The binder covers a mostly helical surface of a sigma-70 family RNA polymerase sigma factor from Staphylococcaceae. The patch is a stretch of hydrophobic side chains bordered by polar and acidic ones.

Target sequence: MKEYTPKDVIGMMRTYSDDIKMRDRLKREYEEERNASSVSAAQYGIESVMPHGNGVSNPTQKAAEQLLLQYGALERVQAKIDFIDERSKRIHKNQHIVTLALRLEGETCQYIANILEVKRTRVQNIINEMAQLMCKNDEEYRLYCAKKNINPIY

Starting binder, a minibinder of 64 residues: MDEIEEQVEEIVEKVGGDEISSIMIQSLVILARENPDFLDSLEGATSAEEIRAVFYEYAKQFAR

In silico complex, binder last:
């Protein structure tokens, strides 16, 4: 699993709603291109999947290269979503849970502050604290839970 | 899993729960425990969008 800094995670929380939409779009595009490549491969036979070194792409090789790029993009977006989904389980304070839920829906820190009737800086501090908690490795997380007298999740 | 958490999860699954994050489900459970009317409002939801709308309506009451 790729390691993220707290700063990375704050950005990932901010973009989470957009990342979900991007993941869904990339999945659709990947399946459409995969289906098109399967039909093309059937028409041209197996030579269409073999690399060649002349630098001129045929349509089937171009489709295969596009598929690899789309899968890589999908994998990167999905990794960010998976990290947030898994590490959000570490959040245990009710106000923090509600803050995170709103943030992951795409709401701004100011809007969240208005809903919870707190200052924007309080929301920013909550988000920073959550990001730090999400970034703890397994040992740091277990020590954190012991200090707070809570049961670790994983 | 307690009874309220199970009820919330059943409601979420009914409307296509794969579009609702785990943290949103936890938030729904919190509100359901604190506000008796919330669960009734949530049971009326027919889409993920309606679940989020009910959540937003009650979130102010939780913070207070």
């Amino acid at each position: 699993m790729k390691e993220y800094t707290p700063k990375d995670v704050i950005g990932m929380m901010r973009t989470y709603s957009d990342d979900i939409k991007m993941r869904d779009r990339l999945k659709r595009e990947y399946e459409e291109e995969r289906n098109a490549s399967s039909v093309s491969a059937a028409q041209y036979g197996i030579e269409s999947v073999m690399p060649h070194g002349n630098g001129v792409s045929n349509p089937t090789q171009k489709a295969a290269e596009q598929l690899l790029l789309q899968y890589g993009a999908l994998e990167r977006v999905q990794a960010k979503i998976d990290f947030i989904d898994e590490r959000s389980k570490r959040i245990h304070k009710n106000q923090h849970i509600v803050t995170l839920a709103l943030r992951l829906e795409g709401e701004t820190c100011q809007y969240i502050a208005n809903i919870l009737e707190v200052k924007r800086t309080r929301v920013q501090n909550i988000i920073n604290e959550m990001a730090q908690l999400m970034c703890k490795n397994d040992e740091e997380y277990r020590l954190y839970c012991a200090k707070k007298n809570i049961n670790p999740i994983y | 899993m307690d009874e309220i958490e199970e009820q919330v999860e059943e409601i979420v699954e009914k409307v296509g729960g794969d579009e609702i994050s785990s943290i949103m489900i936890q938030s729904l459970v919190i509100l359901a425990r604190e506000n008796p009317d919330f669960l009734d409002s949530l049971e009326g939801a027919t889409s993920a969008e309606e679940i989020r709308a009910v959540f937003y309506e009650y979130a102010k009451q939780f913070a207070r």

None of these binders has been made or assayed, so every structure and binding effect is computed rather than measured.

At the start, the binder's helix 2 lies along target N94 to E105, while helix 4 and the tail reach from target V98 to L116. Each variant is built on the best design so far and compared with it. Edits are always to the binder.

If the binder takes on R52N/A59Y, its engagement with the target will likely be severely impaired. Both positions are in helix 4, where R52 forms a salt bridge with target E105 and A59 just grazes target I115 and L116. The variant has no reliable bound structure to inspect. Asparagine gives up the charge and tyrosine may be too bulky for the space, so either could be responsible. The starting design stays.

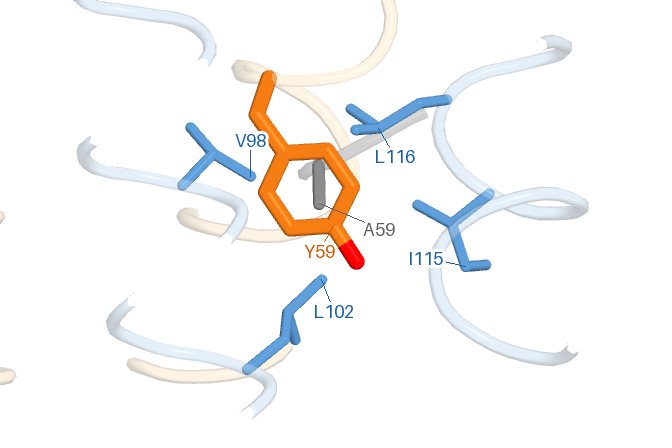
A59Y near target V98, L102, I115 and L116, with the old side chain in gray, the new one in orange and target residues in blue. Throughout, dashed lines are the polar contacts of just the one model drawn; the text counts only contacts that most of the models share.

With M24L, the predicted interaction is essentially undisturbed. In helix 2, M24 rests against target E105, whereas leucine only brushes target A101 and E105. The methionine's contact appears to contribute little, or another hydrophobic residue can stand in for it. The edit is not kept.

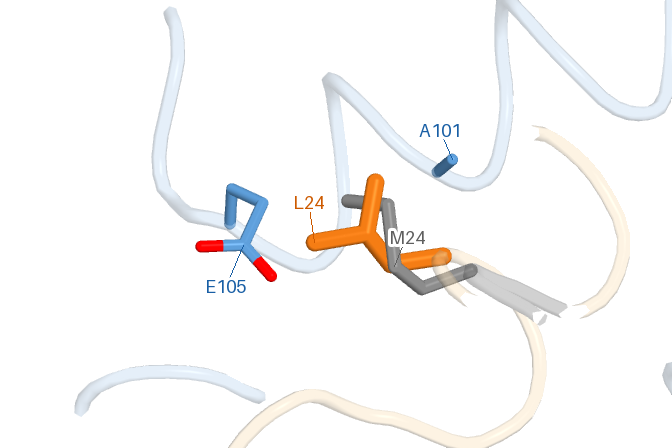
M24L beside target A101 and E105.

For this binder, S22P/R64H greatly helps predicted binding. S22, at the beginning of helix 2, has no lasting target contact, but proline sits against target D85, and the neighbouring binder I23 now reaches target S88. Proline is well suited to a helix's first turn and may steady this end. Position 64, the last residue, has no stable contact as either arginine or histidine. The contacts point to proline, although the edits are not separated. Both are carried forward.

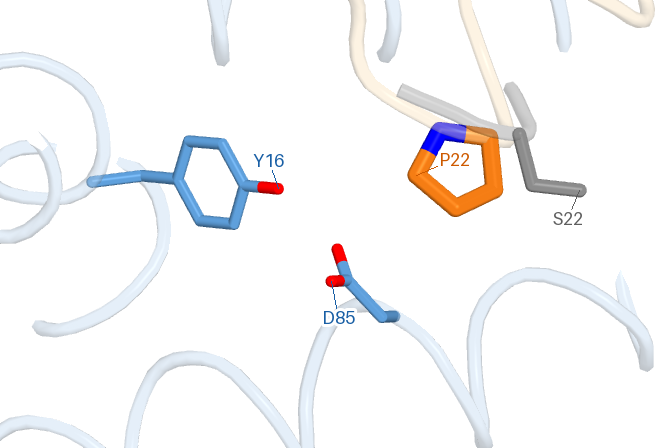
S22P with target Y16 and D85.

Here Q26K/A59V raises predicted binding by a wide margin. Q26, in helix 2, only skims target S88, I91 and I97. Lysine lies against target I97 and hydrogen-bonds to the backbone of target K89 and I91, a good use of a long hydrocarbon stem tipped with an amine that can donate to carbonyls. In helix 4, valine turns alanine's glancing contact with target I115 into real packing. Either or both may account for the gain, and the pair joins the best design so far.

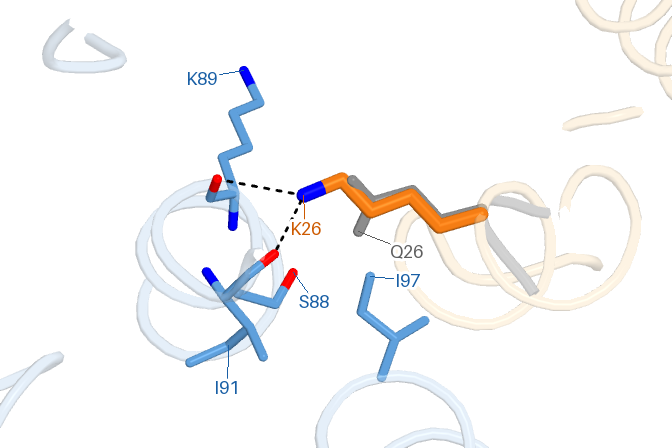
Q26K among target S88, K89, I91 and I97.

The variant carrying S21L/K26H is predicted to bind far more weakly than the best design so far. In the loop before helix 2, leucine keeps serine's contact with target Y16 and adds target L104 and E105. Histidine at 26 still meets target I97 but makes none of lysine's backbone hydrogen bonds. Binder P22, I23 and Y56 also lose target D85, S88 and Y111, respectively. The shorter histidine may leave helix 2 poorly anchored, or leucine may push it out of place. Neither edit is kept.

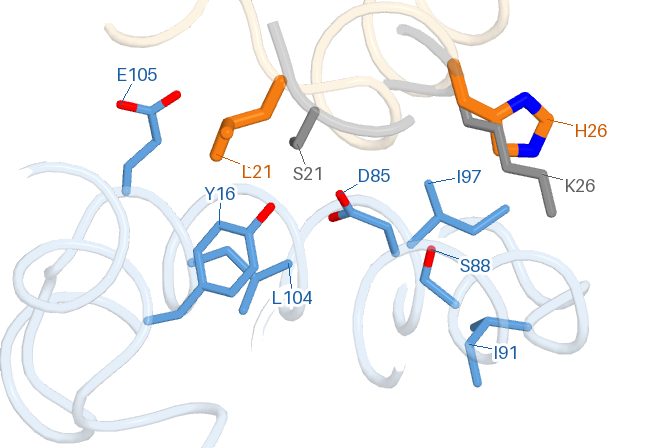
S21L and K26H with target Y16, D85, S88, I91, I97, L104 and E105.

Should the binder take on K26T/E34I, its engagement will likely be much impaired. Threonine also retains the contact with target I97 while losing the hydrogen bonds to target K89 and I91. Further along helix 2, isoleucine gives up E34's faint contact with target N94. Both replacements of K26 come with a second edit, but their shared loss suggests that lysine's reach to the backbone matters. The variant is dropped.

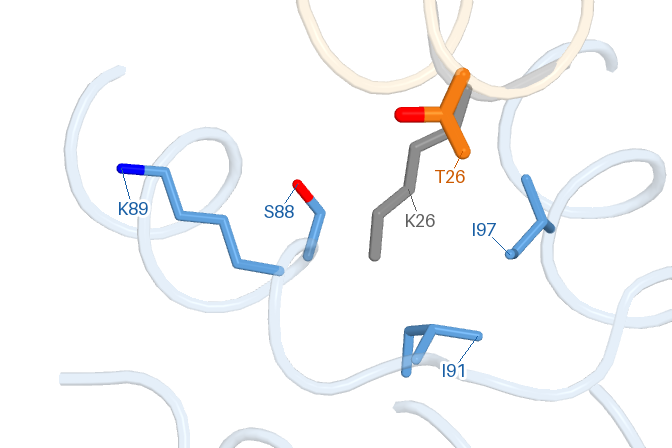
K26T with target S88, K89, I91 and I97.

Due to I23Q, the modelled interaction is badly undermined. Binder I23 nestles among target S88, I97, L100, A101 and L104, a largely hydrophobic pocket. Glutamine sits outside it, lying against target Y16 and S17 and hydrogen-bonding to S17. Binder K26 loses its bond to target K89, while V59 picks up target V98. A new polar contact apparently cannot make up for vacating the pocket, and isoleucine stays.

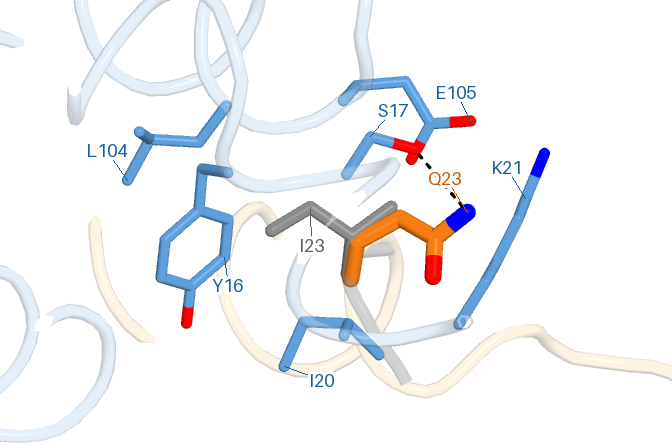
I23Q with target Y16, S17, I20, K21, L104 and E105, the old binder laid onto the new pose.

For this binder, I23T/Y56Q hinders predicted binding. Threonine, branched like isoleucine but smaller, remains against target L100, A101 and L104 and hydrogen-bonds to target S88, but no longer reaches target I97. In helix 4, glutamine preserves Y56's hydrogen bond to target E107 without the ring's packing against target L102, E107 and Y111. Binder K26 again loses target K89, and R52 lies closer along target E105. Both edits give up nonpolar contact, a plausible cause of the decline, and neither is adopted.

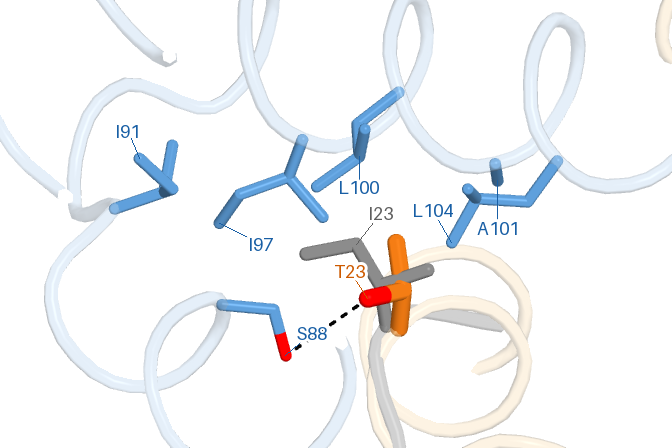
I23T among target S88, I91, I97, L100, A101 and L104.

Here I23T/F55I sharply lowers predicted binding. No trustworthy bound arrangement emerges. The edits shrink both the side chain in the target's pocket and the helix 4 ring that rests on target L102. Since I23T still allowed a defined complex alongside Y56Q, suspicion falls on F55I or on the combination. Both edits are discarded.

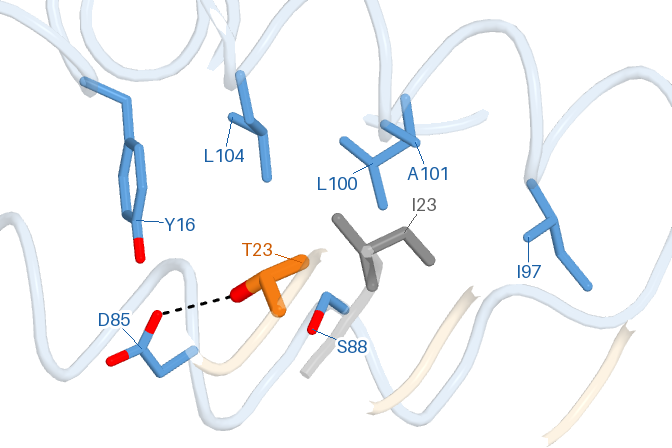
I23T with target Y16, D85, S88, I97, L100, A101 and L104.

A binder with I23Q/Y56I is expected to fall far short of the best design so far. Glutamine again leaves the pocket, hydrogen-bonding to target S17 and touching target E105. Isoleucine at 56 loses the tyrosine's contacts and only grazes target I115. The binder shifts: its E34, N35 and F55 find target H92, N94 and A101, respectively, while P22 leaves target D85 and K26 loses its backbone bonds. I23Q alone already brings a large loss, so the share of Y56I is unclear. The variant is set aside.

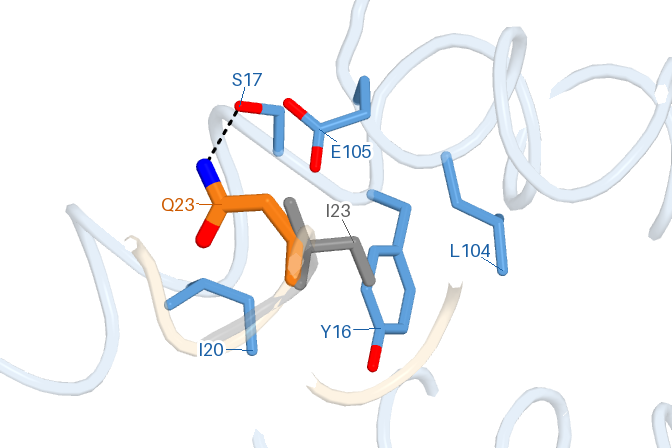
I23Q with target Y16, S17, I20, L104 and E105, the old binder laid onto the new pose.

If the binder takes on R52Y/F55L, its engagement will likely be drastically impaired. Tyrosine cannot reproduce R52's salt bridge with target E105, and leucine offers target L102 less surface than phenylalanine does. With no dependable structure of the complex, these remain chemical inferences, though earlier variants altering either position also lacked one. R52 and F55 stay.

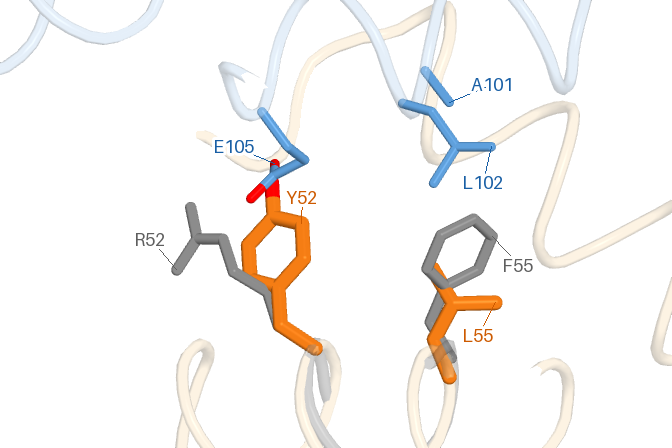
R52Y and F55L near target A101, L102 and E105, the variant laid onto the earlier design's pose.

Due to S27I, the predicted interaction is undermined. S27, in helix 2, hydrogen-bonds to the backbone of target I97. Isoleucine trades that bond for packing against target I97 and V98. Binder I30 loses its own contact with target I97, while R52 packs closer to target E105. Despite the hydrophobic surroundings, a small hydroxyl side chain seems to fit better where the helices come together, so serine stays.

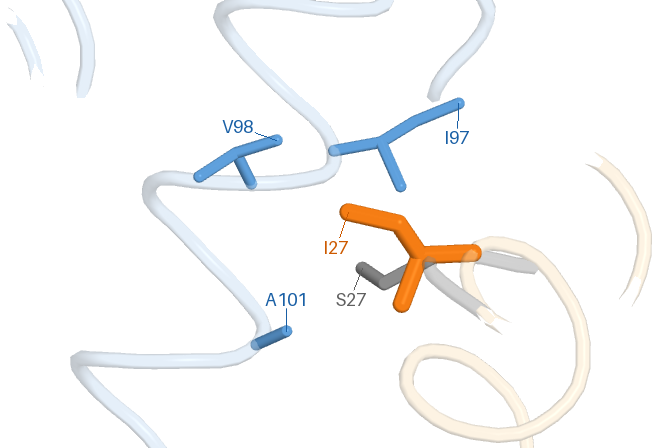
S27I beside target I97, V98 and A101.

For this binder, A63M helps predicted binding. A63, in the tail, lies against target L116 and E117, yet the methionine holds no consistent target contact. The contacts therefore do not explain the gain. The edit becomes part of the best design so far.

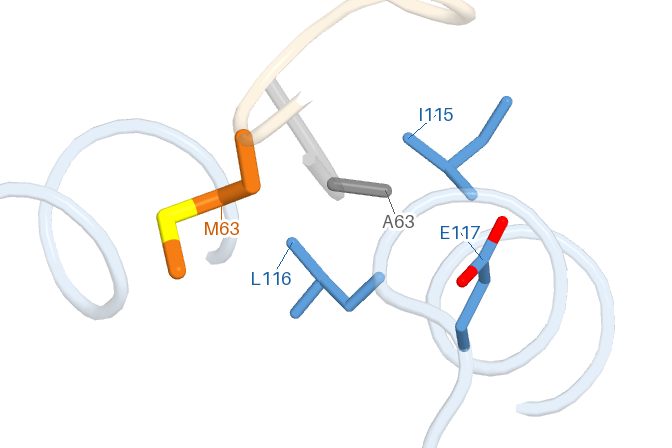
A63M near target I115, L116 and E117.

Here I30Q/F62Q lowers predicted binding. In helix 2, glutamine keeps I30's contact with target N94 but loses target I97. In the tail, F62 spreads over target N94, Q95, V98 and L116, and glutamine holds none of them. Binder E34 gains a hydrogen bond to target N94, while S27 loses its bond to target I97. Both edits take hydrophobic cover off the target, which may explain the result, and neither is retained.

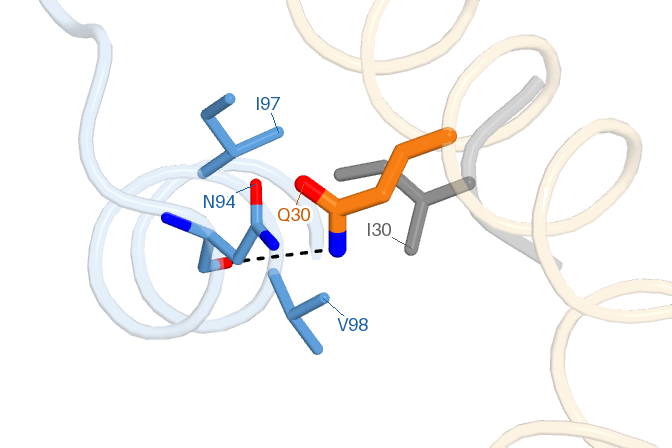
I30Q with target N94, I97 and V98.

The variant carrying F62T roughly matches the best design so far in predicted binding. Threonine loses all of the ring's contacts, but binder M63 now settles on target V98 and L116, perhaps compensating. The ring thus looks dispensable in this background. That hints at I30Q as the cause of the previous loss, although threonine and glutamine need not behave alike. F62 is left in place.

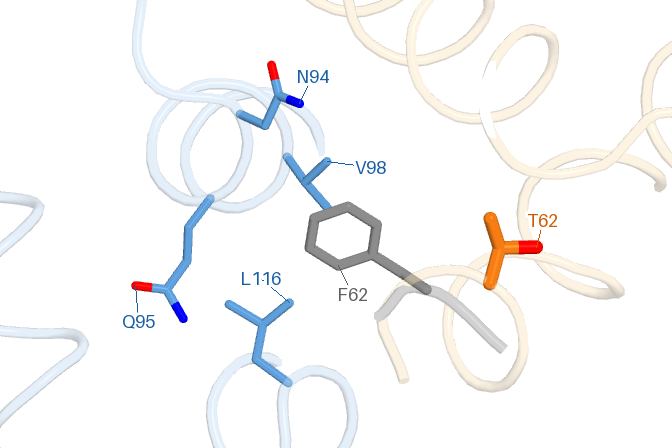
F62T with target N94, Q95, V98 and L116.

With P22Q/Y56I, the binder's engagement will likely be greatly impaired. Glutamine loses proline's contact with target D85. Isoleucine at 56 still touches target L102, but has no hydroxyl for target E107 and misses target Y111. Binder I23 loses target S88 and L104, and F62 loses target N94, while V59 gains target V98 and M63 gains target L116. Both helices seem less well seated, and the cost cannot be assigned to one edit. The variant is dropped.

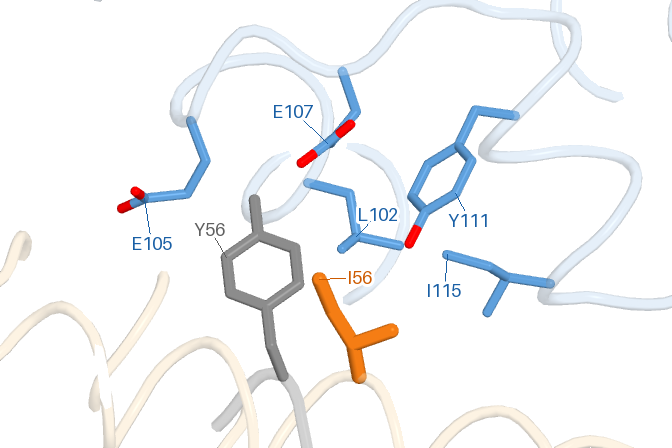
Y56I with target L102, E105, E107, Y111 and I115.

Due to R52Q/H64Y, the computed interaction is strongly undermined. Glutamine replaces the salt bridge to target E105 with a neutral hydrogen bond. At the end of the tail, histidine grazes target E117 and tyrosine does little more, skimming target Q95 and E117, while binder F62 loses target L116. The missing charge is the likelier cause and fits the other R52 variants, though a disturbed tail may contribute. Neither edit is kept.

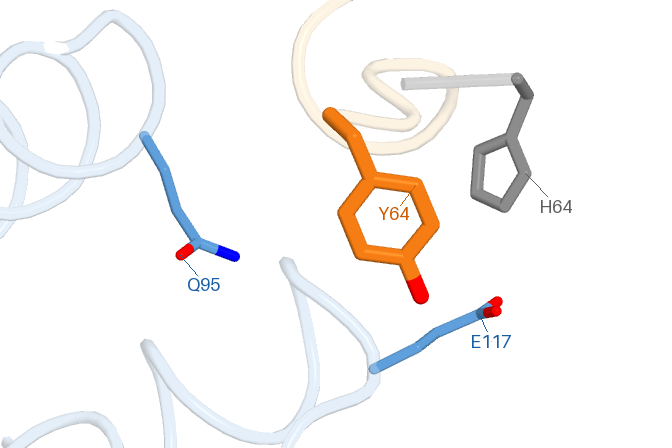
H64Y near target Q95 and E117, the old binder laid onto the new pose.

For this binder, I23F/F55W greatly hinders predicted binding. Phenylalanine touches the same pocket residues as isoleucine, and tryptophan adds target A101 to the contact with target L102. However, binder P22 loses target D85, S27 loses its hydrogen bond, and V59 moves from target I115 to V98, while M63 gains target L116. The larger rings may prop the binder away from its other contacts. Both edits are discarded.

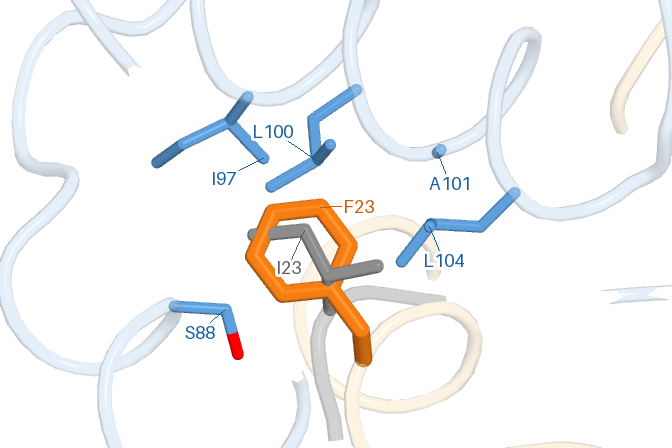
I23F among target S88, I97, L100, A101 and L104.

The best design overall carries S22P/Q26K/A59V/A63M/R64H. It has a confidently modelled interface and is predicted to bind far better than the start.

Final sequence: MDEIEEQVEEIVEKVGGDEISPIMIKSLVILARENPDFLDSLEGATSAEEIRAVFYEYVKQFMH

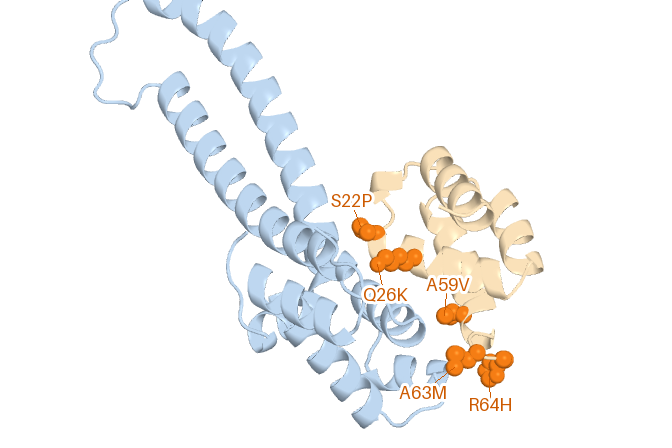
The whole final complex, with the target in pale blue, the binder in pale orange and the side chains that differ from the start as orange spheres.

Against this target, the predictions favor a binder whose helix 2 puts a medium-sized aliphatic residue, I23, into the pocket of target I97, L100, A101 and L104, and a small hydrogen-bond donor, S27, against the backbone of target I97. Single edits support both choices. With less certainty, since the evidence comes from paired edits, they favor proline at 22, lysine at 26 to reach the backbone of target K89 and I91, and a hydrophobic residue at 30.

On helix 4, again from paired edits, they favor a positive charge at 52 opposite target E105, phenylalanine at 55 on target L102, tyrosine at 56 for both packing and a hydrogen bond to target E107, and a compact valine at 59 against target I115. Positions 24 and 62 tolerate the replacements tried singly, and methionine is preferred at 63 for reasons that remain unclear. The predictions argue against polar residues in the pocket, bulkier side chains at 23, 27 and 55, and giving up the salt bridge or the backbone hydrogen bonds, even when new contacts appear in exchange.